Changing a nanobody against a head-to-tail stopper

The target is the head-to-tail stopper from Actinomycetes: MTEPLPGWCTPHSVTVEMHEGAGAYGDTYSAPVALACWRKETRQLVRDKNGDEVVSEAQLRLRPDEEGRDVEALFVPDSRVTLDSGRITYVIGAGRRDGLGFWDHVEVTLQ

The starting nanobody, numbered sequentially like the target rather than by an antibody scheme: QVQLVESGGGSVQAGGSLRLSCAASGVTGSINPLGWFRQAPGKQREFVAAIIIEFDKAYYADSVKGRFTITRDNAKNTMYLQMDSLKPEDTAVYYCNADIEYPFRPSEYYWGQGTQVTVSS

Predicted starting complex, target first:
């Protein structure tokens, strides 16, 4: 049995605006949601939504549920993320890490 | 292949001390975080202590604060748990845990096989 990521593991914060679609006037986004996270700023080679290899410059670890929200669902590809530094970046991908790991969490890769 | 091996378990009287070691081998990525969990018979595995380099801080379960100290020796890829003022309720199998980060694939979690700690009154 795993437990959700403890609060002391999420000392950072981000704001996410879920990508809703592309229109004639550019992309549209949901209202911003502030979330506590564990932000990591490392370079990783990952695959994007199209299967192309891209470099992720930052990654997040988040609790999977926050105030009844499914946190993974907020981080669809191309969602807009504002880091606590003020830097704006975009989601490459997200996924759950469940099972025999020591804490259950959502992992997000950012541009 | 990554392996985590615990050692230093044993039997001790209440009030005594033990030092557990967790050695990691076969690591080709970054180790983060490392920690200790324990499981007493008939109970669920519970968190004991973690040392997270990125936060530059050690964290402890309330039941062990002030009695246990977690440290690392990065040169040896080894983590230690110094256990002082041991109580019978500290009796459990102690497991170390690591999150291994790789540049080109998802992080992987590893558990050791466990080392028995028995504290008698």
């Amino acid at each position: 049995m795993t437990e959700p990521l403890p609060g002391w593991c999420t000392p950072h914060s981000v704001t996410v605006e879920m990508h809703e679609g592309a229109g004639a006037y550019g992309d549209t986004y949901s209202a911003p949601v502030a979330l506590a996270c564990w932000r990591k700023e490392t370079r990783q080679l990952v695959r994007d939504k199209n299967g192309d290899e891209v470099v992720s410059e930052a990654q997040l670890r988040l609790r999977p549920d926050e105030e009844g929200r499914d946190v993974e669902a907020l981080f669809v590809p191309d969602s807009r993320v504002t880091l606590d530094s003020g830097r704006i970046t975009y989601v490459i991908g997200a996924g759950r890490r469940d099972g025999l790991g020591f804490w259950d969490h959502v992992e997000v890769t950012l541009q | 292949q990554v392996q985590l091996v615990e050692s230093g378990g044993g039997s001790v009287q209440a009030g005594g001390s033990l030092r557990l070691s967790c050695a990691a081998s076969g690591v080709t990525g970054s180790i983060n975080p490392l920690g200790w969990f324990r499981q007493a018979p008939g109970k669920q595995r519970e968190f004991v202590a973690a040392i997270i380099i990125e936060f530059d801080k050690a964290y402890y379960a309330d039941s062990v604060k002030g009695r246990f100290t977690i440290t690392r020796d990065n040169a040896k890829n080894t983590m230690y748990l110094q256990m002082d003022s041991l109580k019978p309720e500290d009796t459990a199998v102690y497991y170390c845990n690591a999150d291994i980060e790789y540049p080109f694939r998802p992080s992987e979690y590893y558990w050791g096989q466990g080392t028995q700690v028995t504290v008698s009154s």

All structures and effects on binding here are computed predictions, plausible guesses rather than measurements.

Problem 1. Each step changes the parent sequence, the best design so far. In CDR2, the binder's Glu54 rests against and hydrogen-bonds to the target's Trp38, and forms a salt bridge with Lys40. True or false: Glu54Asp weakens predicted binding.

Solution. False; predicted binding barely shifts, and the parent sequence stays. Aspartate keeps the same contacts, so the shorter acid apparently reaches far enough.

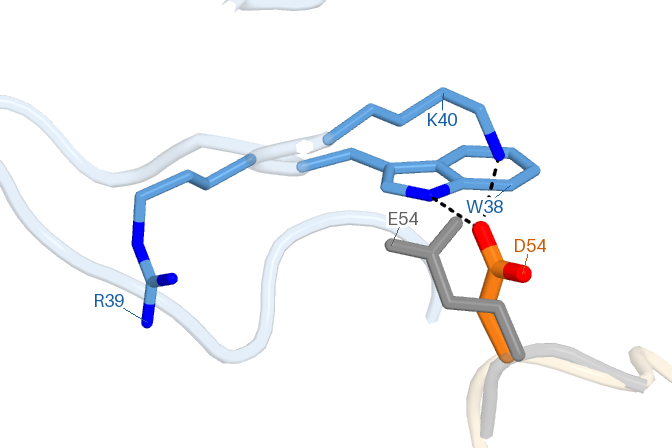
Glu54Asp beside the target's Trp38, Arg39 and Lys40, with the old side chain gray, the new one orange and target residues blue. Here and below, any dashes link polar atoms that lie close in one sampled model; some don't hold up in repeat predictions, and the text doesn't count them.

Problem 2. The binder's Ile52, in CDR2, lies against the target's Trp8 and Trp38. Tell me plainly whether Ile52Lys helps or harms predicted binding.

Solution. It harms, and is dropped. No reliable bound structure emerges, so the new contacts are unknown. A charged side chain probably suits these tryptophans less than a compact hydrophobic one.

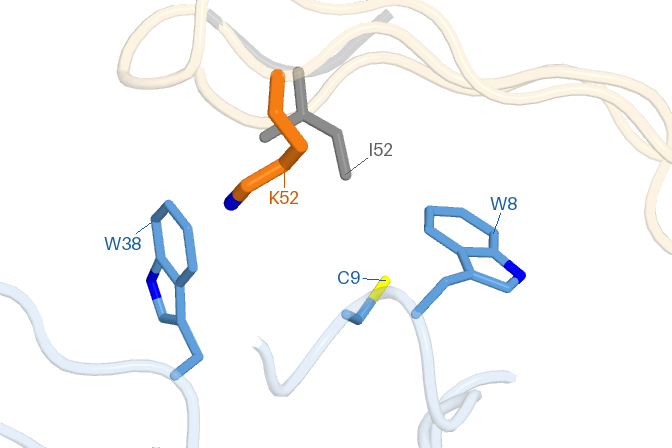
Ile52Lys with the target's Trp8, Cys9 and Trp38.

Problem 3. In CDR3, the binder's Ser107 makes a backbone hydrogen bond with the target's Arg97. May I ask whether Ser107Lys reduces the predicted hold on the target?

Solution. Yes, the predicted hold is reduced, and serine stays. The binder's placement becomes uncertain. A long, positive side chain may be unwelcome near the target's Arg61 and Arg97.

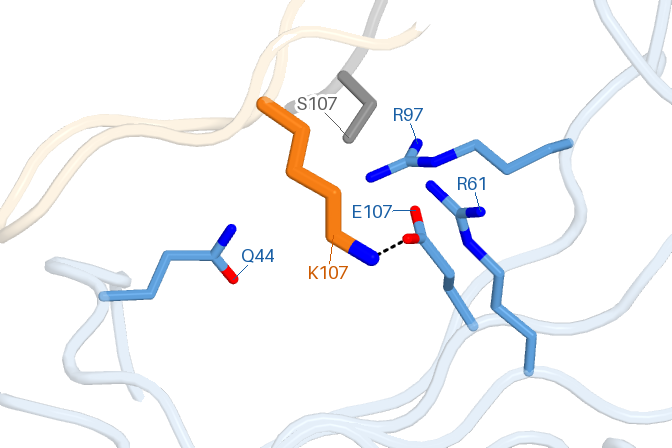
Ser107Lys with the target's Gln44, Arg61, Arg97 and Glu107.

Problem 4. The binder's Phe55, in CDR2, touches the target's Cys9, Pro11 and Trp38. True or false: Phe55Tyr makes a weaker predicted binder.

Solution. True, it is predicted to be weaker and is set aside. The complex cannot be modelled with confidence. Tyrosine adds only a hydroxyl, which suggests little tolerance for extra length or polarity here.

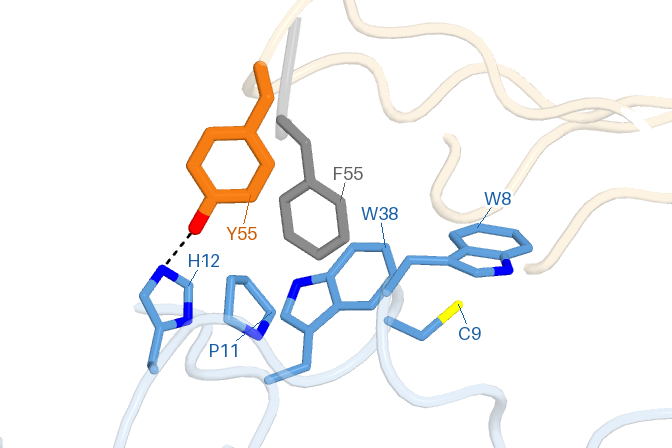
Phe55Tyr near the target's Cys9, Pro11 and Trp38.

Problem 5. The parent sequence still has Phe55 against the target's Cys9, Pro11 and Trp38. Plainly put, does Phe55Pro help or harm predicted binding?

Solution. It harms, so phenylalanine remains. Again there is no dependable structure. Proline removes the broad aromatic face and restricts the backbone, either of which could unsettle the loop.

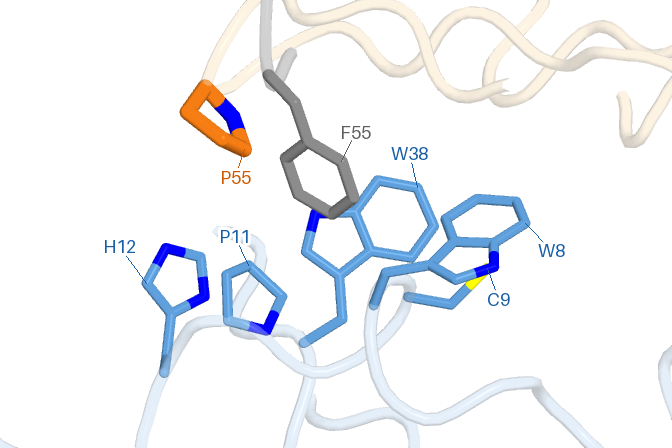
Phe55Pro near the target's Cys9, Pro11 and Trp38.

Problem 6. The binder's Asp99, in CDR3, forms a salt bridge with the target's Arg61. If you don't mind my asking, does Asp99Glu loosen the predicted hold?

Solution. No, the predicted hold becomes firmer, and Glu99 joins the parent sequence. The same salt bridge forms, so the contacts alone do not explain the gain. The extra methylene may let the charges meet more comfortably.

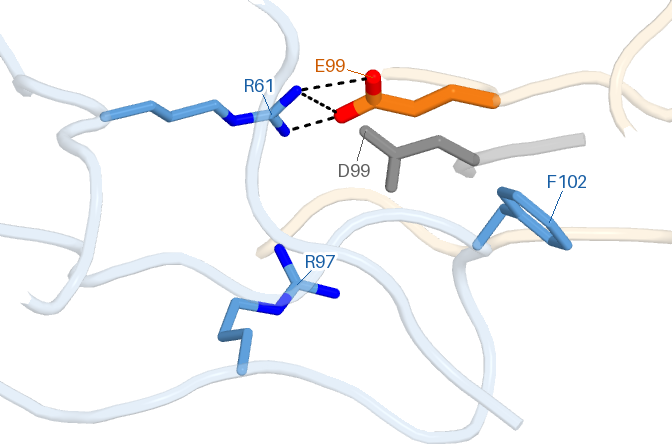
Asp99Glu with the target's Arg61, Arg97 and Phe102.

Problem 7. In the new parent sequence, the binder's Phe55 sits against the target's Pro11 and Trp38. True or false: Phe55Leu weakens predicted binding.

Solution. True, predicted binding weakens, and the replacement is dropped. Leucine keeps Pro11 but loses Trp38, while the binder's Tyr109 leaves the target's Gly101. Hydrophobicity alone seems insufficient; the flat ring may be needed to span both partners.

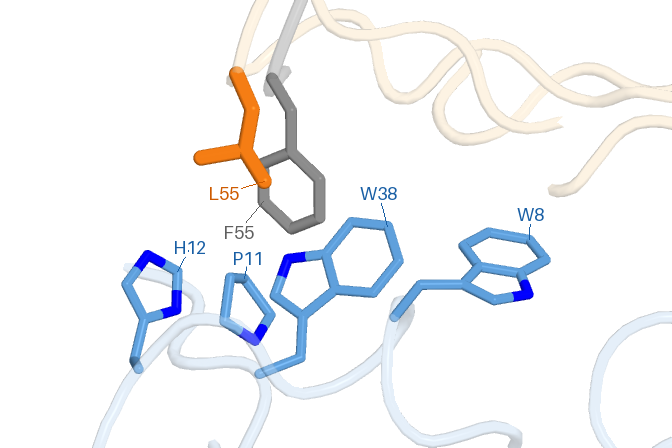
Phe55Leu near the target's Pro11 and Trp38.

Problem 8. The binder's Arg105, in CDR3, only grazes the target's Gln44. Tell me plainly whether Arg105Lys helps or harms predicted binding.

Solution. Neither, really, and arginine stays. Lysine brushes the target's Gln44 and Leu45. Exchanging one positive residue for another probably matters little at the edge of the interface.

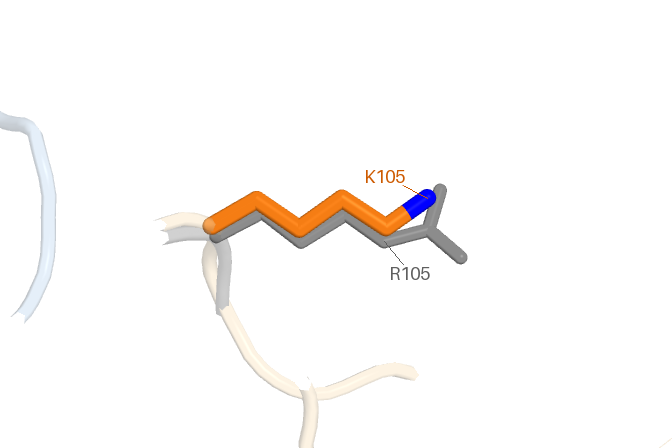
Arg105Lys, with no target residue close enough to be drawn.

Problem 9. Return to the binder's Phe55 and its contacts with the target's Pro11 and Trp38. May I ask whether Phe55Met reduces the predicted hold?

Solution. Yes, the predicted hold is greatly reduced, and methionine is rejected. No trustworthy placement is found. A flexible chain presumably cannot stand in for the rigid ring, though why it fares worse than leucine is unclear.

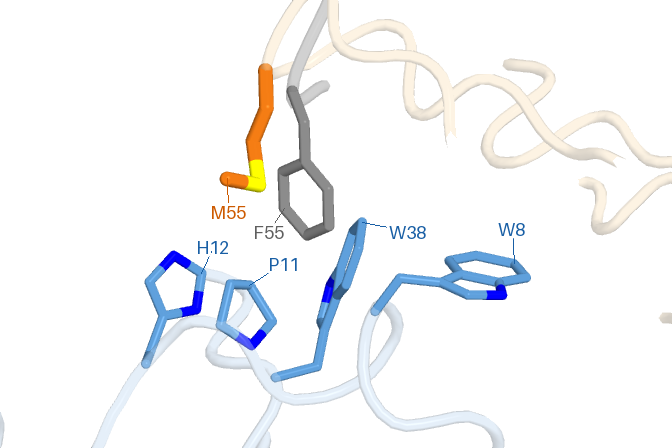
Phe55Met near the target's Pro11 and Trp38.

Problem 10. In the current parent sequence, the binder's Pro33, in CDR1, makes only faint contact with the target's Trp38. True or false: Pro33Ile makes a weaker predicted binder.

Solution. False, it is predicted to be stronger, and Ile33 is carried forward. Isoleucine settles against the target's Trp38 and Trp103. Its branched hydrophobic side chain probably fills space that proline leaves open.

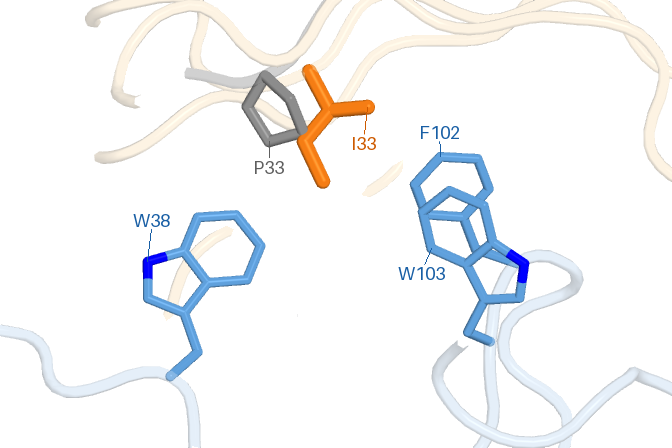
Pro33Ile with the target's Trp38, Phe102 and Trp103.

Problem 11. The binder's Ser107 now hydrogen-bonds to the target's Arg61 and Arg97, and keeps its backbone bond with Arg97. Does Ser107Asp help or harm predicted binding?

Solution. It harms, and is not kept. Aspartate forms salt bridges with the target's Lys40 and Arg61 but gives up the bonds to Arg97. The binder's Glu54 loses its bridge to Lys40 and its packing against Trp38, and Ile33 shifts from the target's Trp103 to Leu100. The new acid may compete for partners already in use. Since lysine also does worse, a small neutral residue seems to fit best.

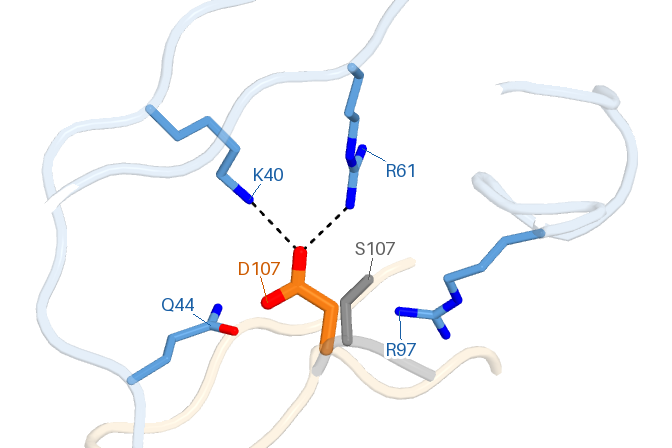
Ser107Asp with the target's Lys40, Arg61 and Arg97.

Problem 12. The binder's Tyr59, in CDR2, leans on the target's Trp8. I hope you don't mind my asking, but does Tyr59Val reduce the predicted hold?

Solution. Yes, the predicted hold falls sharply, and tyrosine stays. Valine touches the target's Trp8 and Trp103, but the binder sits differently. Its framework residues Phe37, Gln44 and Phe47 lose the target's Trp103, Met1 and Trp8, respectively, and fresh contacts nearby do not compensate. The larger ring may help set the binder's orientation.

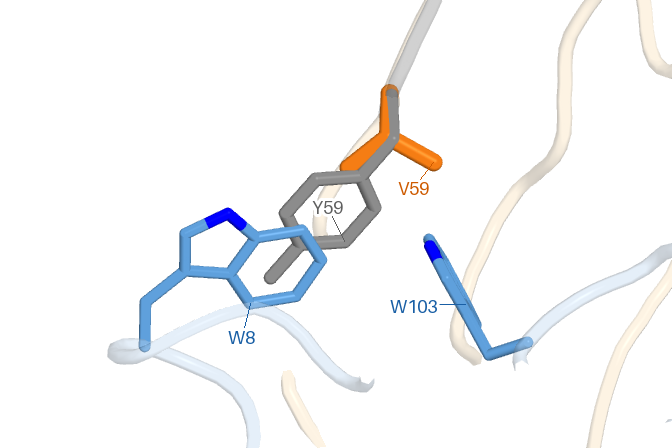
Tyr59Val with the target's Trp8 and Trp103, the old binder laid onto the new pose.

Problem 13. The binder's Tyr59 is still against the target's Trp8. True or false: Tyr59Lys weakens predicted binding.

Solution. True, predicted binding is far weaker, and the parent sequence stands. Lysine forms a salt bridge with the target's Glu3 and touches Pro6 and Trp8. However, the binder's Gln44 loses the target's Met1, and its Trp111 moves from the target's Phe102 to Leu100. As with valine, losing the ring seems to disturb the wider fit.

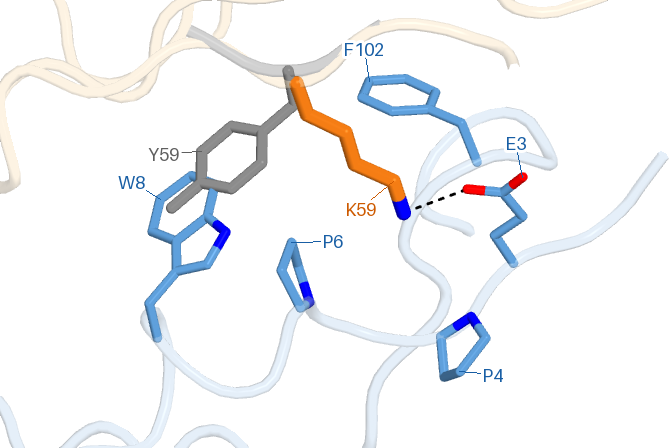
Tyr59Lys near the target's Glu3, Pro6 and Trp8, the old binder laid onto the new pose.

Problem 14. The binder's Glu54 still rests against and hydrogen-bonds to the target's Trp38, and pairs with Lys40. Tell me plainly whether Glu54Ser helps or harms predicted binding.

Solution. It harms, and is discarded. Serine scarcely reaches Trp38 and loses both the hydrogen bond and the salt bridge. The binder's Glu99 picks up the target's Lys40, amid other shifts, without making up the loss. Given that aspartate is tolerated, the acidic group probably matters more than its exact reach.

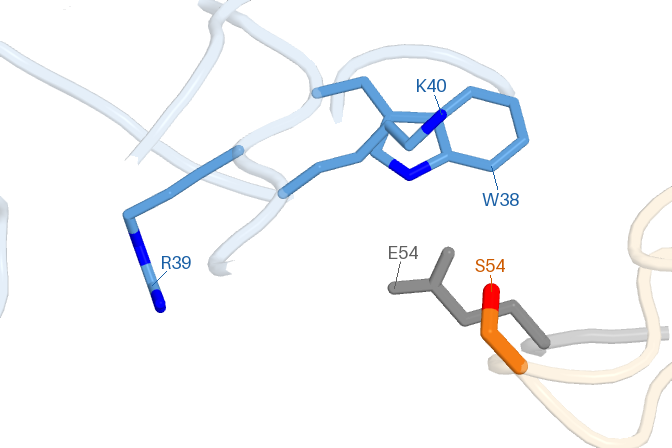
Glu54Ser with the target's Trp38, Arg39 and Lys40.

Problem 15. The binder's Pro106, in CDR3, lightly brushes the target's Gln44 and Arg97. May I ask whether Pro106Arg loosens the predicted hold?

Solution. No, the predicted hold becomes firmer, and Arg106 enters the parent sequence. Arginine forms a salt bridge with the target's Glu107 and lies along Arg97, which the binder's Tyr109 now also touches. The bridge and the packing apparently outweigh the repulsion between the neighboring arginines.

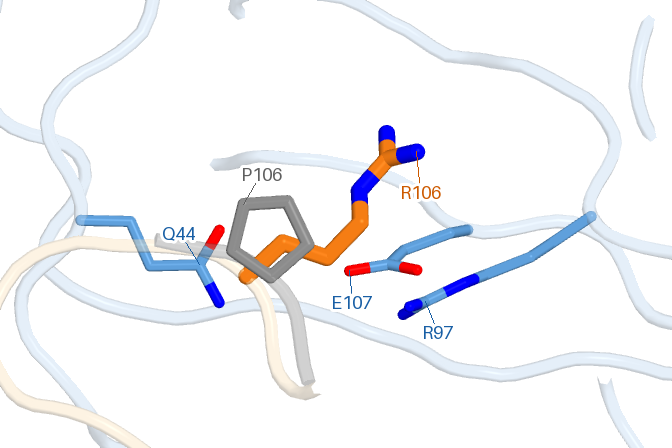
Pro106Arg with the target's Gln44, Arg97 and Glu107.

Problem 16. The binder's Ala50, in CDR2, has no lasting contact with the target. True or false: Ala50Phe makes a weaker predicted binder.

Solution. True, it is predicted to be weaker, so alanine stays. Phenylalanine reaches the target's Trp8, Leu100 and Trp103, and the binder's Arg45 gains contact with the target's Phe102. These added contacts do not explain the decline; the ring may crowd an already snug region.

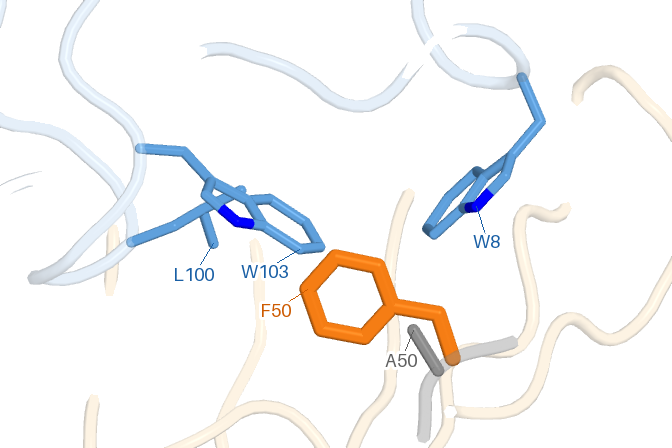
Ala50Phe with the target's Trp8, Leu100 and Trp103.

Problem 17. The binder's Arg106 lies along the target's Arg97 and pairs with Glu107. Plainly put, does Arg106Tyr help or harm predicted binding?

Solution. It harms, and arginine is retained. Tyrosine only skims Arg97 and cannot form the salt bridge. The binder's Asn32 gains a hydrogen bond to the target's Lys40, but its Phe104 loses a backbone bond with the target's Arg43. With both proline and tyrosine behind arginine, a long positive side chain seems to suit this spot.

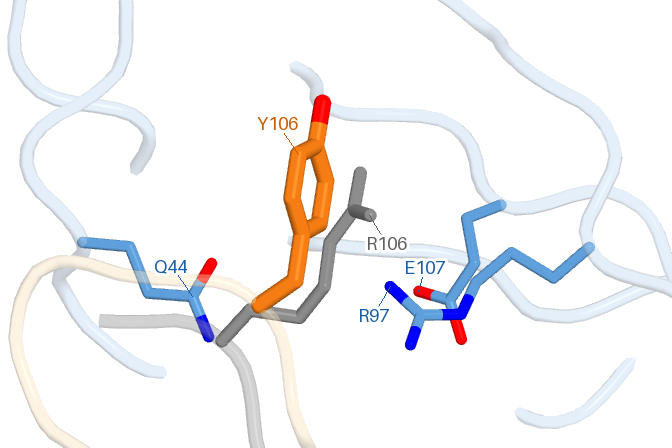
Arg106Tyr with the target's Gln44, Arg97 and Glu107.

The best design is Pro33Ile+Asp99Glu+Pro106Arg. It is predicted to bind far better than the starting nanobody, with moderate confidence in the modelled interface.

Its sequence is: QVQLVESGGGSVQAGGSLRLSCAASGVTGSINILGWFRQAPGKQREFVAAIIIEFDKAYYADSVKGRFTITRDNAKNTMYLQMDSLKPEDTAVYYCNAEIEYPFRRSEYYWGQGTQVTVSS

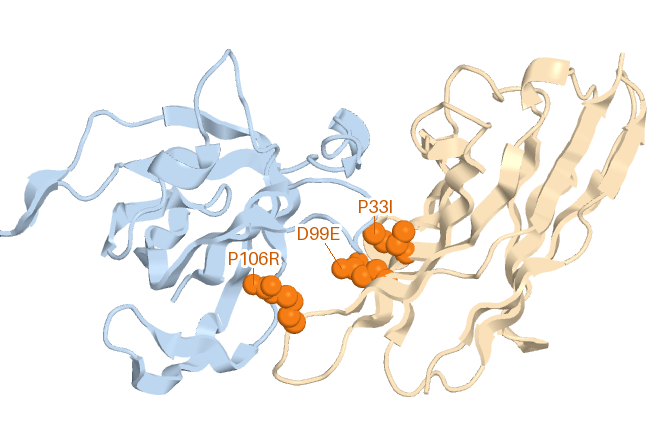
The whole final complex, with the target pale blue, the binder pale orange and the side chains that differ from the start as orange spheres.

The predictions favor a closely fitted hydrophobic surface over the target's Trp8, Trp38, Phe102 and Trp103. On the binder, that means isoleucine at 33, which meets the target's Trp38 and Phe102 in the final model, and isoleucine at 52. It also means the rings of Phe55 and Tyr59, with a small residue at 50. The binder's framework residues Phe37 and Phe47 add to this surface, and Phe104, Tyr109 and Trp111 make further contacts, though none of these is tested by replacement.

For the target's charged residues, the predictions favor an acid at binder position 54 for Lys40, glutamate at 99 for Arg61, arginine at 106 for Glu107, and a neutral serine at 107 for Arg61 and Arg97. The binder's untested Glu101 also pairs with the target's Lys40, while position 105 accepts either arginine or lysine.

The predictions disfavor lysine at binder position 52, either charge at 107, a bulky ring at 50, and losing the charge at 54 or 106. The steepest predicted losses come from giving up the rings at 55 and 59. A new salt bridge or extra packing is no guarantee of improvement, especially when it displaces contacts the binder already makes.